Mutating an antibody Fv against a DUF3888 protein

The target is a DUF3888 domain-containing protein from Bacillaceae. The site considered here spans several β-strands and the neighboring loops and helical surface, and it mixes charged side chains with hydrophobic ones.

Target sequence: MKMGKKDVIEEKLLRFAAPNLYQKMVDVFSSYNIHSYDIYATVVKQEKGYDLTLRFSQSFSQSVTAFVSFEQAKNPDEEVTSFLKETAEKCKNQLISDYYKMIKL

Starting Fv: VH: EVQLVESGGGLVKPGGSLRLSCAASGFTFSDHDMHWVRQTPEKRLEWVATIDDDGDDKYFPDSVKGRFTISRDNAKNSLYLQMNSLRAEDTAVYYCAREAIRTVRDPSRSLDVWGQGTTVTVSS VL: DIVMTQTPLSLSVTPGQPASISCKSSQRSQYETLNAYFNWYLQKPGQSPQLLIYYTSKRASGVPDRFSGSGSGTDFTLKISRVEAEDVGVYYCMQLLVYPHTFGGGTKVEIK

This is the structural model for those sequences.
Amino acid sequence: MKMGKKDVIEEKLLRFAAPNLYQKMVDVFSSYNIHSYDIYATVVKQEKGYDLTLRFSQSFSQSVTAFVSFEQAKNPDEEVTSFLKETAEKCKNQLISDYYKMIKL
Amino acid sequence: EVQLVESGGGLVKPGGSLRLSCAASGFTFSDHDMHWVRQTPEKRLEWVATIDDDGDDKYFPDSVKGRFTISRDNAKNSLYLQMNSLRAEDTAVYYCAREAIRTVRDPSRSLDVWGQGTTVTVSS
Amino acid sequence: DIVMTQTPLSLSVTPGQPASISCKSSQRSQYETLNAYFNWYLQKPGQSPQLLIYYTSKRASGVPDRFSGSGSGTDFTLKISRVEAEDVGVYYCMQLLVYPHTFGGGTKVEIK
């Protein structure tokens, strides 16, 4: 029996879909004192890799996106590490900004 | 200068065969997935075939699957479309198109370079 | 298959006036997944199609800032803030998210 085509795009948690990439993210973010629960990381599986979305800040209102090949997901390279470091720095700066907003309120 | 040049179009009878070529220059051809897109006399655009950068994966819509094959020769910077069992509805201008490279920071898919097209007419 | 429906089929625009073209996807796209795979192409008279907008809203190299794209989910829009004579041609939307890749039916823009 032939299954019909699925038109629904399924988002999955990074830690289940690509555990090596997830661990790399955790390691990089921990060096910026950012805990893994401060980041909501998801992927959509595509033909040659993952559409990666990292969400952070209050109610996960900030996000960044990237494309990561299957090989990069298994063996994160400098391109991926550089992206994660830039994202960690953005996240750190946003957490600082959120703290100043809280004090002023 | 980045360029794609199609050739091999012509007049052919229904049931016939034709082979289109696309010559690439000005970029690293072997880095790019490549496509064939056709434009009907009614000016509709229809995707016809995709081949990945190393030639291992090939994709077709149902309208041409089993009749068309796509291939590439990365040493010659060339893309090919073999069209068999041609029908009147295959009459179109055939374009080759380059897919942009996706990177971590530039994750979009697009057809960023198109050739001039070659005309295929299937008529009794 | 994702059907891409463009409206209107044609526009006749006075020079300097705005124009707007709609493209609707037959398939729901959650979390803006389609956005990275949604493009606009322009085919000027006698020319091949050329990339105009990619990633829903990003202008290709050399495209003037009077062109803007927007949208998410199933509804996408191309706007021209002030139409010029060089903007004449047929505009097509396209998705590259799933096979088969599909185009809209085209919108012809002309100057009256």

All structures here are computer models, and all binding outcomes are predictions drawn from them rather than measurements. HC and LC mark the antibody's heavy and light chains, each numbered sequentially, and residues without either label belong to the target. Each step mutates the running best, which is initially the starting Fv.

1. Binding after HC R102Y + LC Y31F is predicted to be far worse than that of the running best. Before mutation, HC Arg102 in CDR-H3 forms a salt bridge with target Asp51 and rests against Phe67, while LC Tyr31 in CDR-L1 lies against Glu11. Tyrosine cannot replace arginine's charge, a plausible cause, but the variant has no reliable modelled pose in which to check this. Both mutations are dropped.

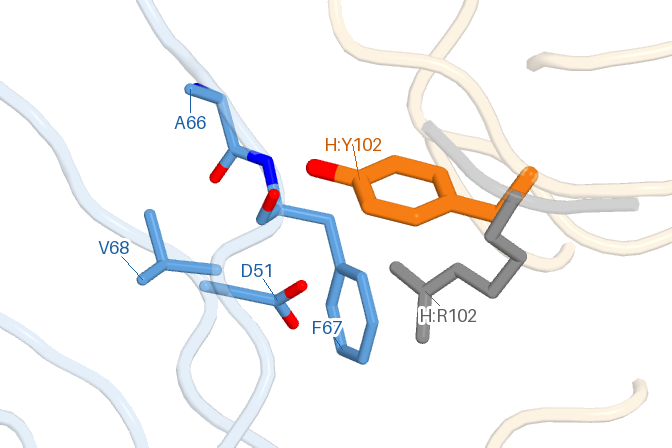
HC R102Y is laid onto the earlier pose, with the old side chain gray, the new one orange, and target Asp51, Ala66, Phe67 and Val68 blue. The close-ups each come from a single predicted structure, whose polar contacts are dashed; some don't hold up in repeat predictions, and the text doesn't count them.

2. The LC Q27Y + LC Y31E substitutions are roughly neutral for predicted affinity. LC Tyr27 reaches Ile9, where the glutamine had no lasting contact. LC Glu31 gains a salt bridge with Arg55 but sits near the like-charged Glu11, so attraction and repulsion may cancel. The running best is unchanged.

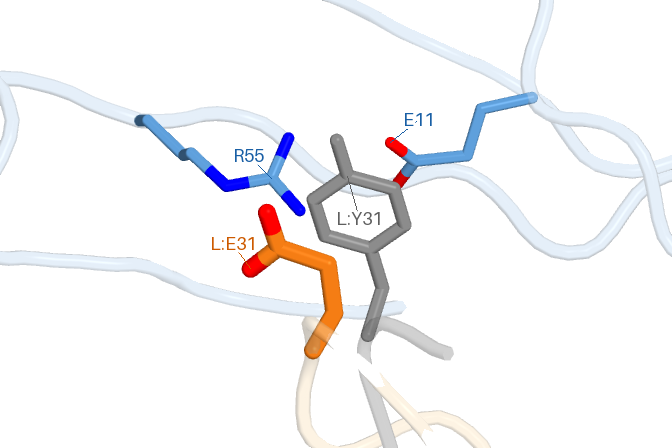
LC Y31E is shown with target Glu11 and Arg55.

3. Computationally, the Fv carrying HC R109T + LC L97Y binds unfavorably compared with the running best. LC Leu97 in CDR-L3 makes a hydrophobic contact with Ile9, whereas tyrosine only grazes Lys6. HC Thr109 loses the arginine's marginal contact with Glu47. The pose shifts, pairing LC Glu32 with Arg55 but breaking contacts from LC Tyr37 to Gln46 and from the LC Tyr99 hydrogen bond to Glu47. The losses appear to dominate, and neither mutation is kept.

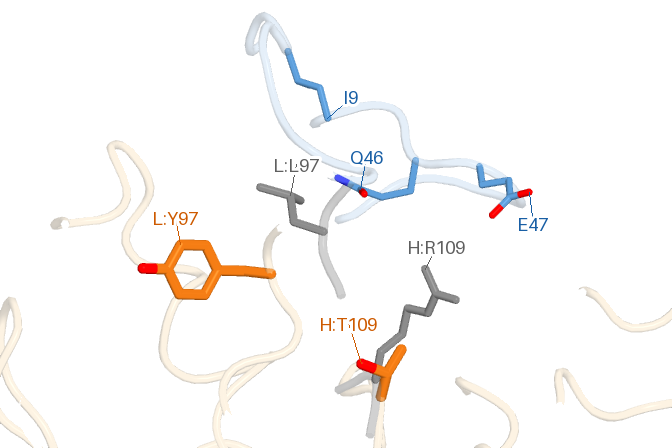
LC L97Y and HC R109T are shown with target Ile9, Gln46 and Glu47.

4. The variant assessed here is HC R102Y + LC Y31N, and its predicted binding is far weaker than that of the running best. It cannot be placed reliably on the target and is discarded. Since LC position 31 accepts glutamate in step 2, suspicion falls on the mutation shared with step 1, which removes the salt bridge between HC Arg102 and Asp51.

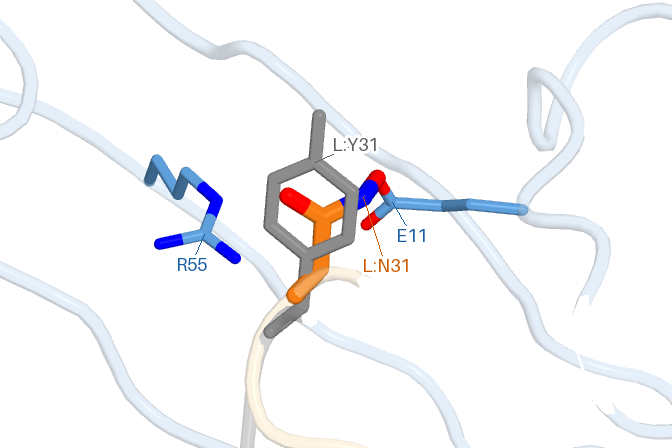
LC Y31N is shown with target Glu11 and Arg55.

5. Our read on HC K58T + LC Y99R: probably a gain in predicted affinity. LC Tyr99 in CDR-L3 touches and hydrogen-bonds to Glu47, and arginine replaces this with a salt bridge, a natural match for a carboxylate. HC position 58 makes no stable contact before or after, so the new charge pair is the likelier cause, though it is not tested alone. Both mutations enter the running best.

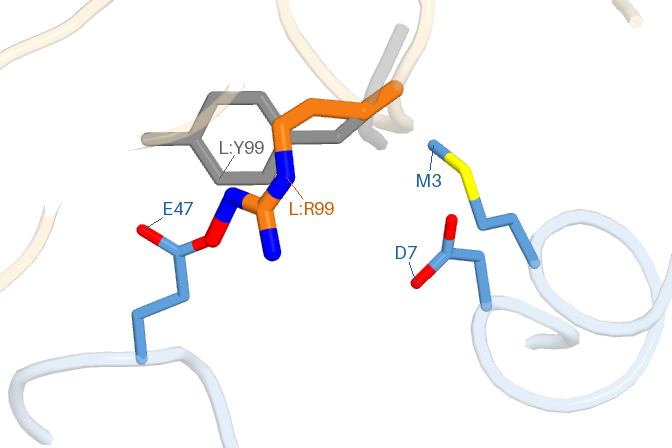
LC Y99R is shown with target Met3, Asp7 and Glu47.

6. Modelled binding after HC D33W + HC Y59K + LC Y37H + LC R99V is far worse than that of the running best. HC Trp33 in CDR-H1 lies against Glu47 and Lys48 but lacks the aspartate's salt bridge to Lys48, and LC Val99 gives up the bridge to Glu47. LC His37 holds Asp51 but loses Gln46, while HC position 59 stays marginal. In the shifted pose HC Asp52 takes up Lys48, but HC Val104 loses its backbone hydrogen bond to Phe67. Nonpolar contact seems a poor substitute for these charge pairs, and the set is dropped.

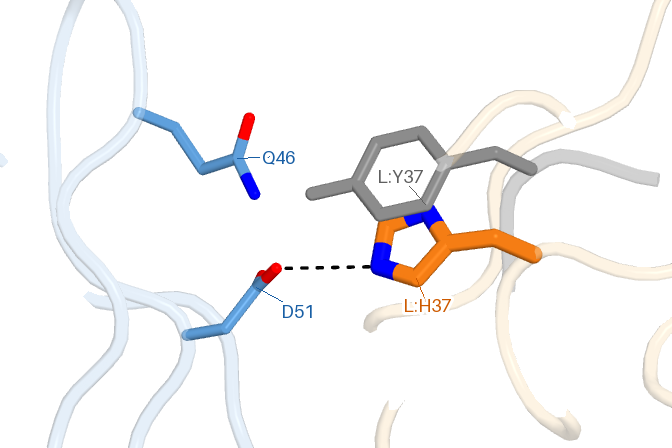
LC Y37H is shown with target Gln46 and Asp51.

7. The HC D33Y + HC R105I + HC P107D + LC T33Y substitutions greatly reduce predicted affinity. They remove the salt bridges from HC Asp33 to Lys48 and from HC Arg105 to Glu86. They also put a charge where HC Pro107 meets Ala66 and Phe67, and a large ring where LC Thr33 meets Ile9. Any of these could hurt, and no dependable pose emerges. None is kept.

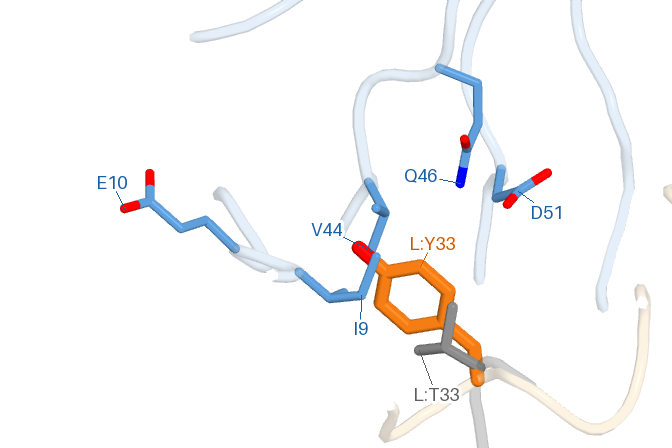
LC T33Y is laid onto the earlier pose, with target Ile9, Glu10, Val44, Gln46 and Asp51.

8. Computationally, the Fv carrying HC V104K + HC R105S + HC P107A + LC V98H binds very unfavorably compared with the running best. HC Val104 normally nestles against Glu79 and Phe83, with backbone hydrogen bonds to Phe67 and Glu79. Lysine may fit this partly hydrophobic spot poorly, while serine removes the charge facing Glu86 and alanine offers Phe67 less surface. LC Val98 has no regular contact to lose. The variant's pose is too uncertain to confirm these ideas, and it is set aside.

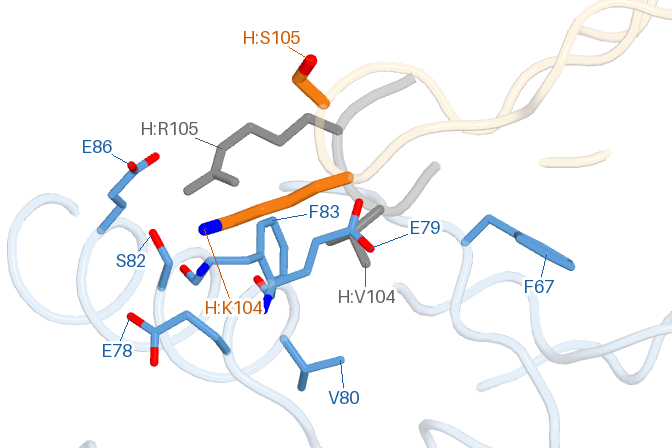
HC V104K and HC R105S are laid onto the earlier pose, with target residues including Phe67, Glu79, Ser82, Phe83 and Glu86.

9. Our read on HC R102F + HC V104L: probably a large loss in predicted affinity. Again an aromatic ring replaces the arginine that pairs with Asp51, and again no reliable pose results. This echoes steps 1 and 4, although the larger leucine beside Phe83 may contribute. The running best stands.

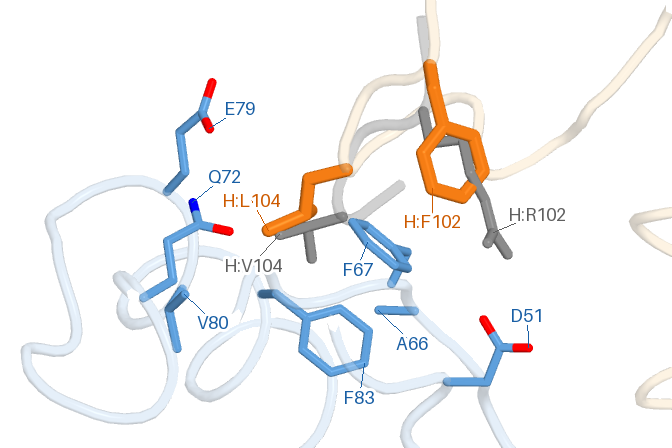
HC V104L and HC R102F are shown with target residues including Asp51, Phe67, Glu79 and Phe83.

10. The variant assessed here is LC L34G + LC V98Q, and its predicted binding is stronger than that of the running best. Neither position engages the target consistently, before or after, so the effect looks indirect. The pose shifts: LC Thr33 leaves Ile9, while LC Tyr31 hydrogen-bonds to the Ile9 backbone and settles against Glu10 and Val44. Glycine may let CDR-L1 adopt a better-fitting shape, but the two mutations are not separated. Both are carried forward.

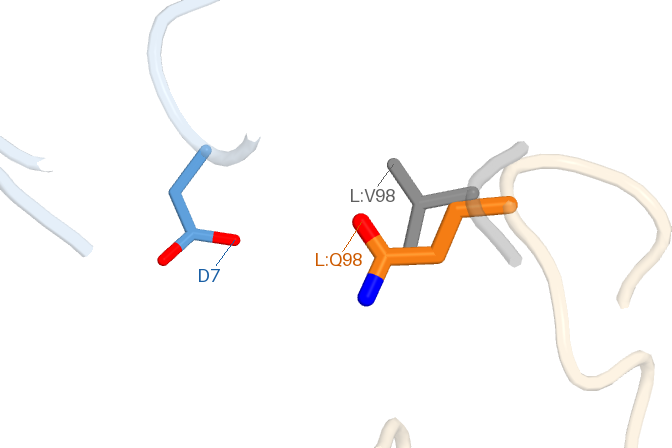
LC V98Q is shown with target Asp7.

11. Predicted binding after LC E32T + LC T33A is on par with that of the running best. LC Thr32 trades the glutamate's hydrogen bond to Ser63 for one to Arg55 and adds contact with Thr53. LC Ala33 touches Asp51 and Thr65 just as threonine does. Nearby, LC Tyr31 moves its hydrogen bonding from Ile9 to Gln46 and Asp51. The exchange appears even, and the pair is not adopted at this step.

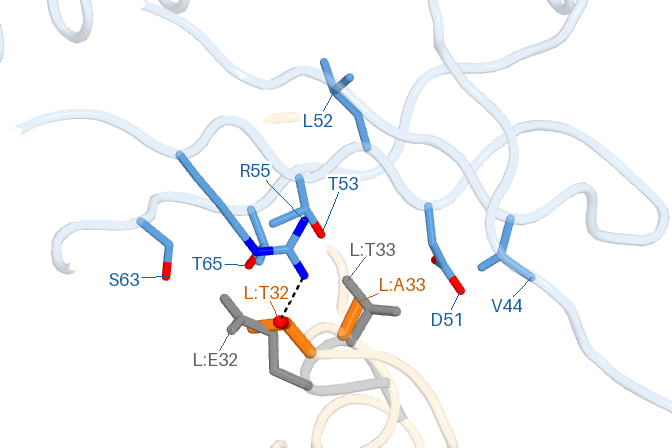
LC E32T and LC T33A are shown with target residues including Asp51, Thr53, Arg55, Ser63 and Thr65.

12. The HC D33W + HC R105W + HC P107L + LC Q30W substitutions sharply reduce predicted affinity. HC Trp33 and HC Trp105 lie against Lys48 and Glu86 respectively, but cannot form the original salt bridges. HC Leu107 extends to Thr65, and LC Trp30 merely brushes Met3. Although HC Asp52 picks up Lys48, HC Val104 loses its backbone hydrogen bond to Glu79. Added bulk apparently does not repay the lost polar pairing, and the set is dropped.

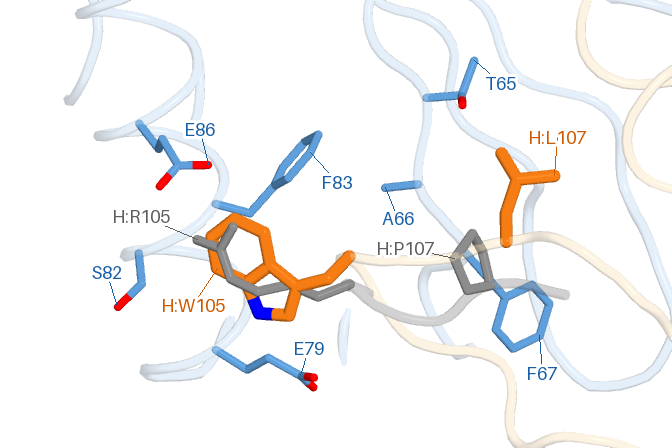
HC R105W and HC P107L are shown with target residues including Thr65, Phe67, Ser82, Phe83 and Glu86.

13. Computationally, the Fv carrying HC H32Y + LC E32T + LC T33A + LC Y37F binds favorably compared with the running best. LC Thr32 again engages Thr53 and Arg55, while LC Ala33 and HC Tyr32 make no stable contact. LC Phe37, lacking a hydroxyl, gives up its hydrogen bond to Asp51. LC Tyr31 switches its hydrogen bonding to Asp51 and Gln46, and HC Tyr59 bonds to Glu47. Because LC E32T + LC T33A alone is neutral in step 11, the gain presumably needs HC H32Y, LC Y37F or both, though the contacts do not clearly show why. All four join the running best.

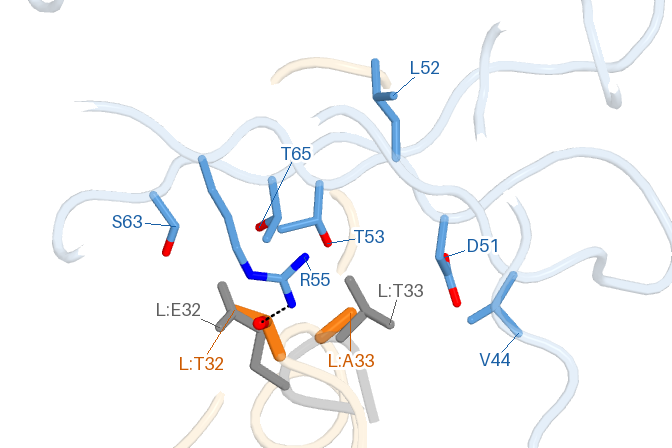
LC E32T and LC T33A are shown with target residues including Val44, Asp51, Thr53, Arg55 and Thr65.

14. The variant assessed here is HC D52S + HC A100K, and its predicted binding is about equal to that of the running best. Neither position, in CDR-H2 and CDR-H3 respectively, holds a target contact before or after, which probably explains the tolerance. LC Tyr31 loses its packing against Asp51 at no evident cost. The mutations are not kept.

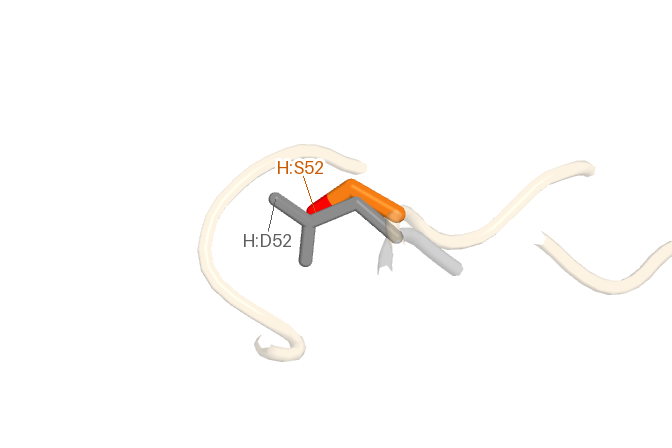
HC D52S is shown, with no target residue near enough to draw.

15. Our read on HC D33E + LC Y31W: probably a loss in predicted affinity. HC Glu33 keeps the charge but hardly contacts Lys48, which pairs with HC Asp52 instead. LC Trp31 still covers Ile9, Glu11, Val44 and Asp51 but lacks tyrosine's hydrogen bonds to Gln46 and Asp51. Even conservative mutations can evidently spoil polar geometry, and either could be responsible. Both are dropped.

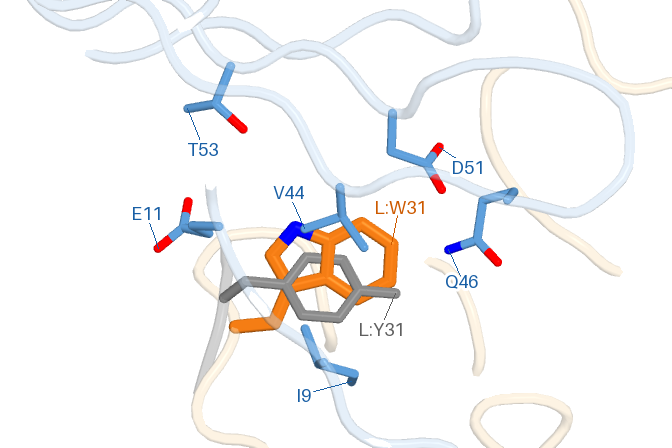
LC Y31W is shown with target Ile9, Glu11, Val44, Gln46, Asp51 and Thr53.

16. Binding after HC D33E + HC D53E + HC V104I + LC Y31K is predicted to be far worse than that of the running best. HC Glu53 keeps its salt bridge with Lys48, and HC Asp52 adds one, but HC Glu33 loses its own and approaches the like-charged Glu47. HC Ile104 touches more hydrophobic surface and retains the backbone bond to Phe67, yet loses the one to Glu79. LC Lys31 only skims Ile9 and Asp51. Repulsion and the lost contacts probably combine, and the set is rejected.

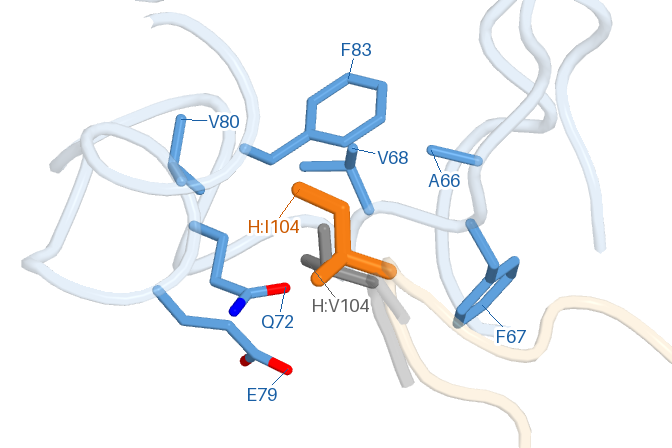
HC V104I is shown with target residues including Ala66, Phe67, Val68, Glu79, Val80 and Phe83.

The overall best is the design from step 13, predicted to bind far better than the start and modelled with a confident interface. It carries HC H32Y + HC K58T + LC E32T + LC T33A + LC L34G + LC Y37F + LC V98Q + LC Y99R.

Final Fv: VH: EVQLVESGGGLVKPGGSLRLSCAASGFTFSDYDMHWVRQTPEKRLEWVATIDDDGDDTYFPDSVKGRFTISRDNAKNSLYLQMNSLRAEDTAVYYCAREAIRTVRDPSRSLDVWGQGTTVTVSS VL: DIVMTQTPLSLSVTPGQPASISCKSSQRSQYTAGNAFFNWYLQKPGQSPQLLIYYTSKRASGVPDRFSGSGSGTDFTLKISRVEAEDVGVYYCMQLLQRPHTFGGGTKVEIK

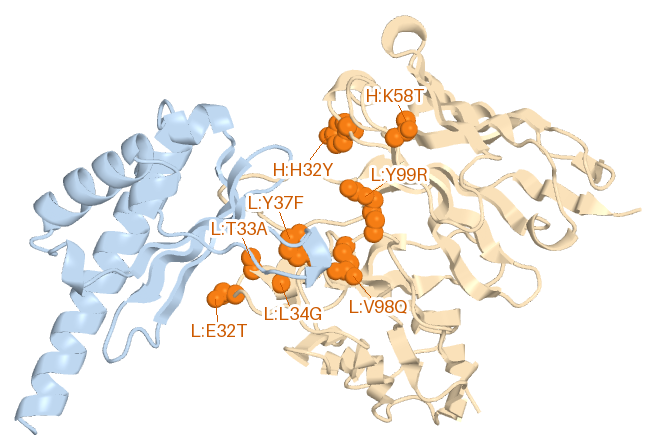
The whole final complex is shown with the target pale blue, the Fv pale orange, and side chains that differ from the start as orange spheres.

For this target, the predictions favor a binder that answers each main charge at the site: HC Arg102 for Asp51, HC Arg105 for Glu86, LC Arg99 for Glu47, and HC Asp33 with HC Asp53 for Lys48. Around Phe67 and Phe83 they favor the compact, nonpolar HC Val104 and HC Pro107, with the valine's backbone hydrogen bonds intact. In CDR-L1 they favor LC Tyr31, which both packs and hydrogen-bonds, and they accommodate the small polar LC Thr32 beside Arg55.

The predictions disfavor variants that swap salt bridges for aromatic bulk, lengthen HC Asp33 or put charges at the nonpolar CDR-H3 positions, though every such mutation is tested alongside others. The predicted gains all leave CDR-H3 untouched and include changes to the light-chain loops, some at positions with no steady hold on the target.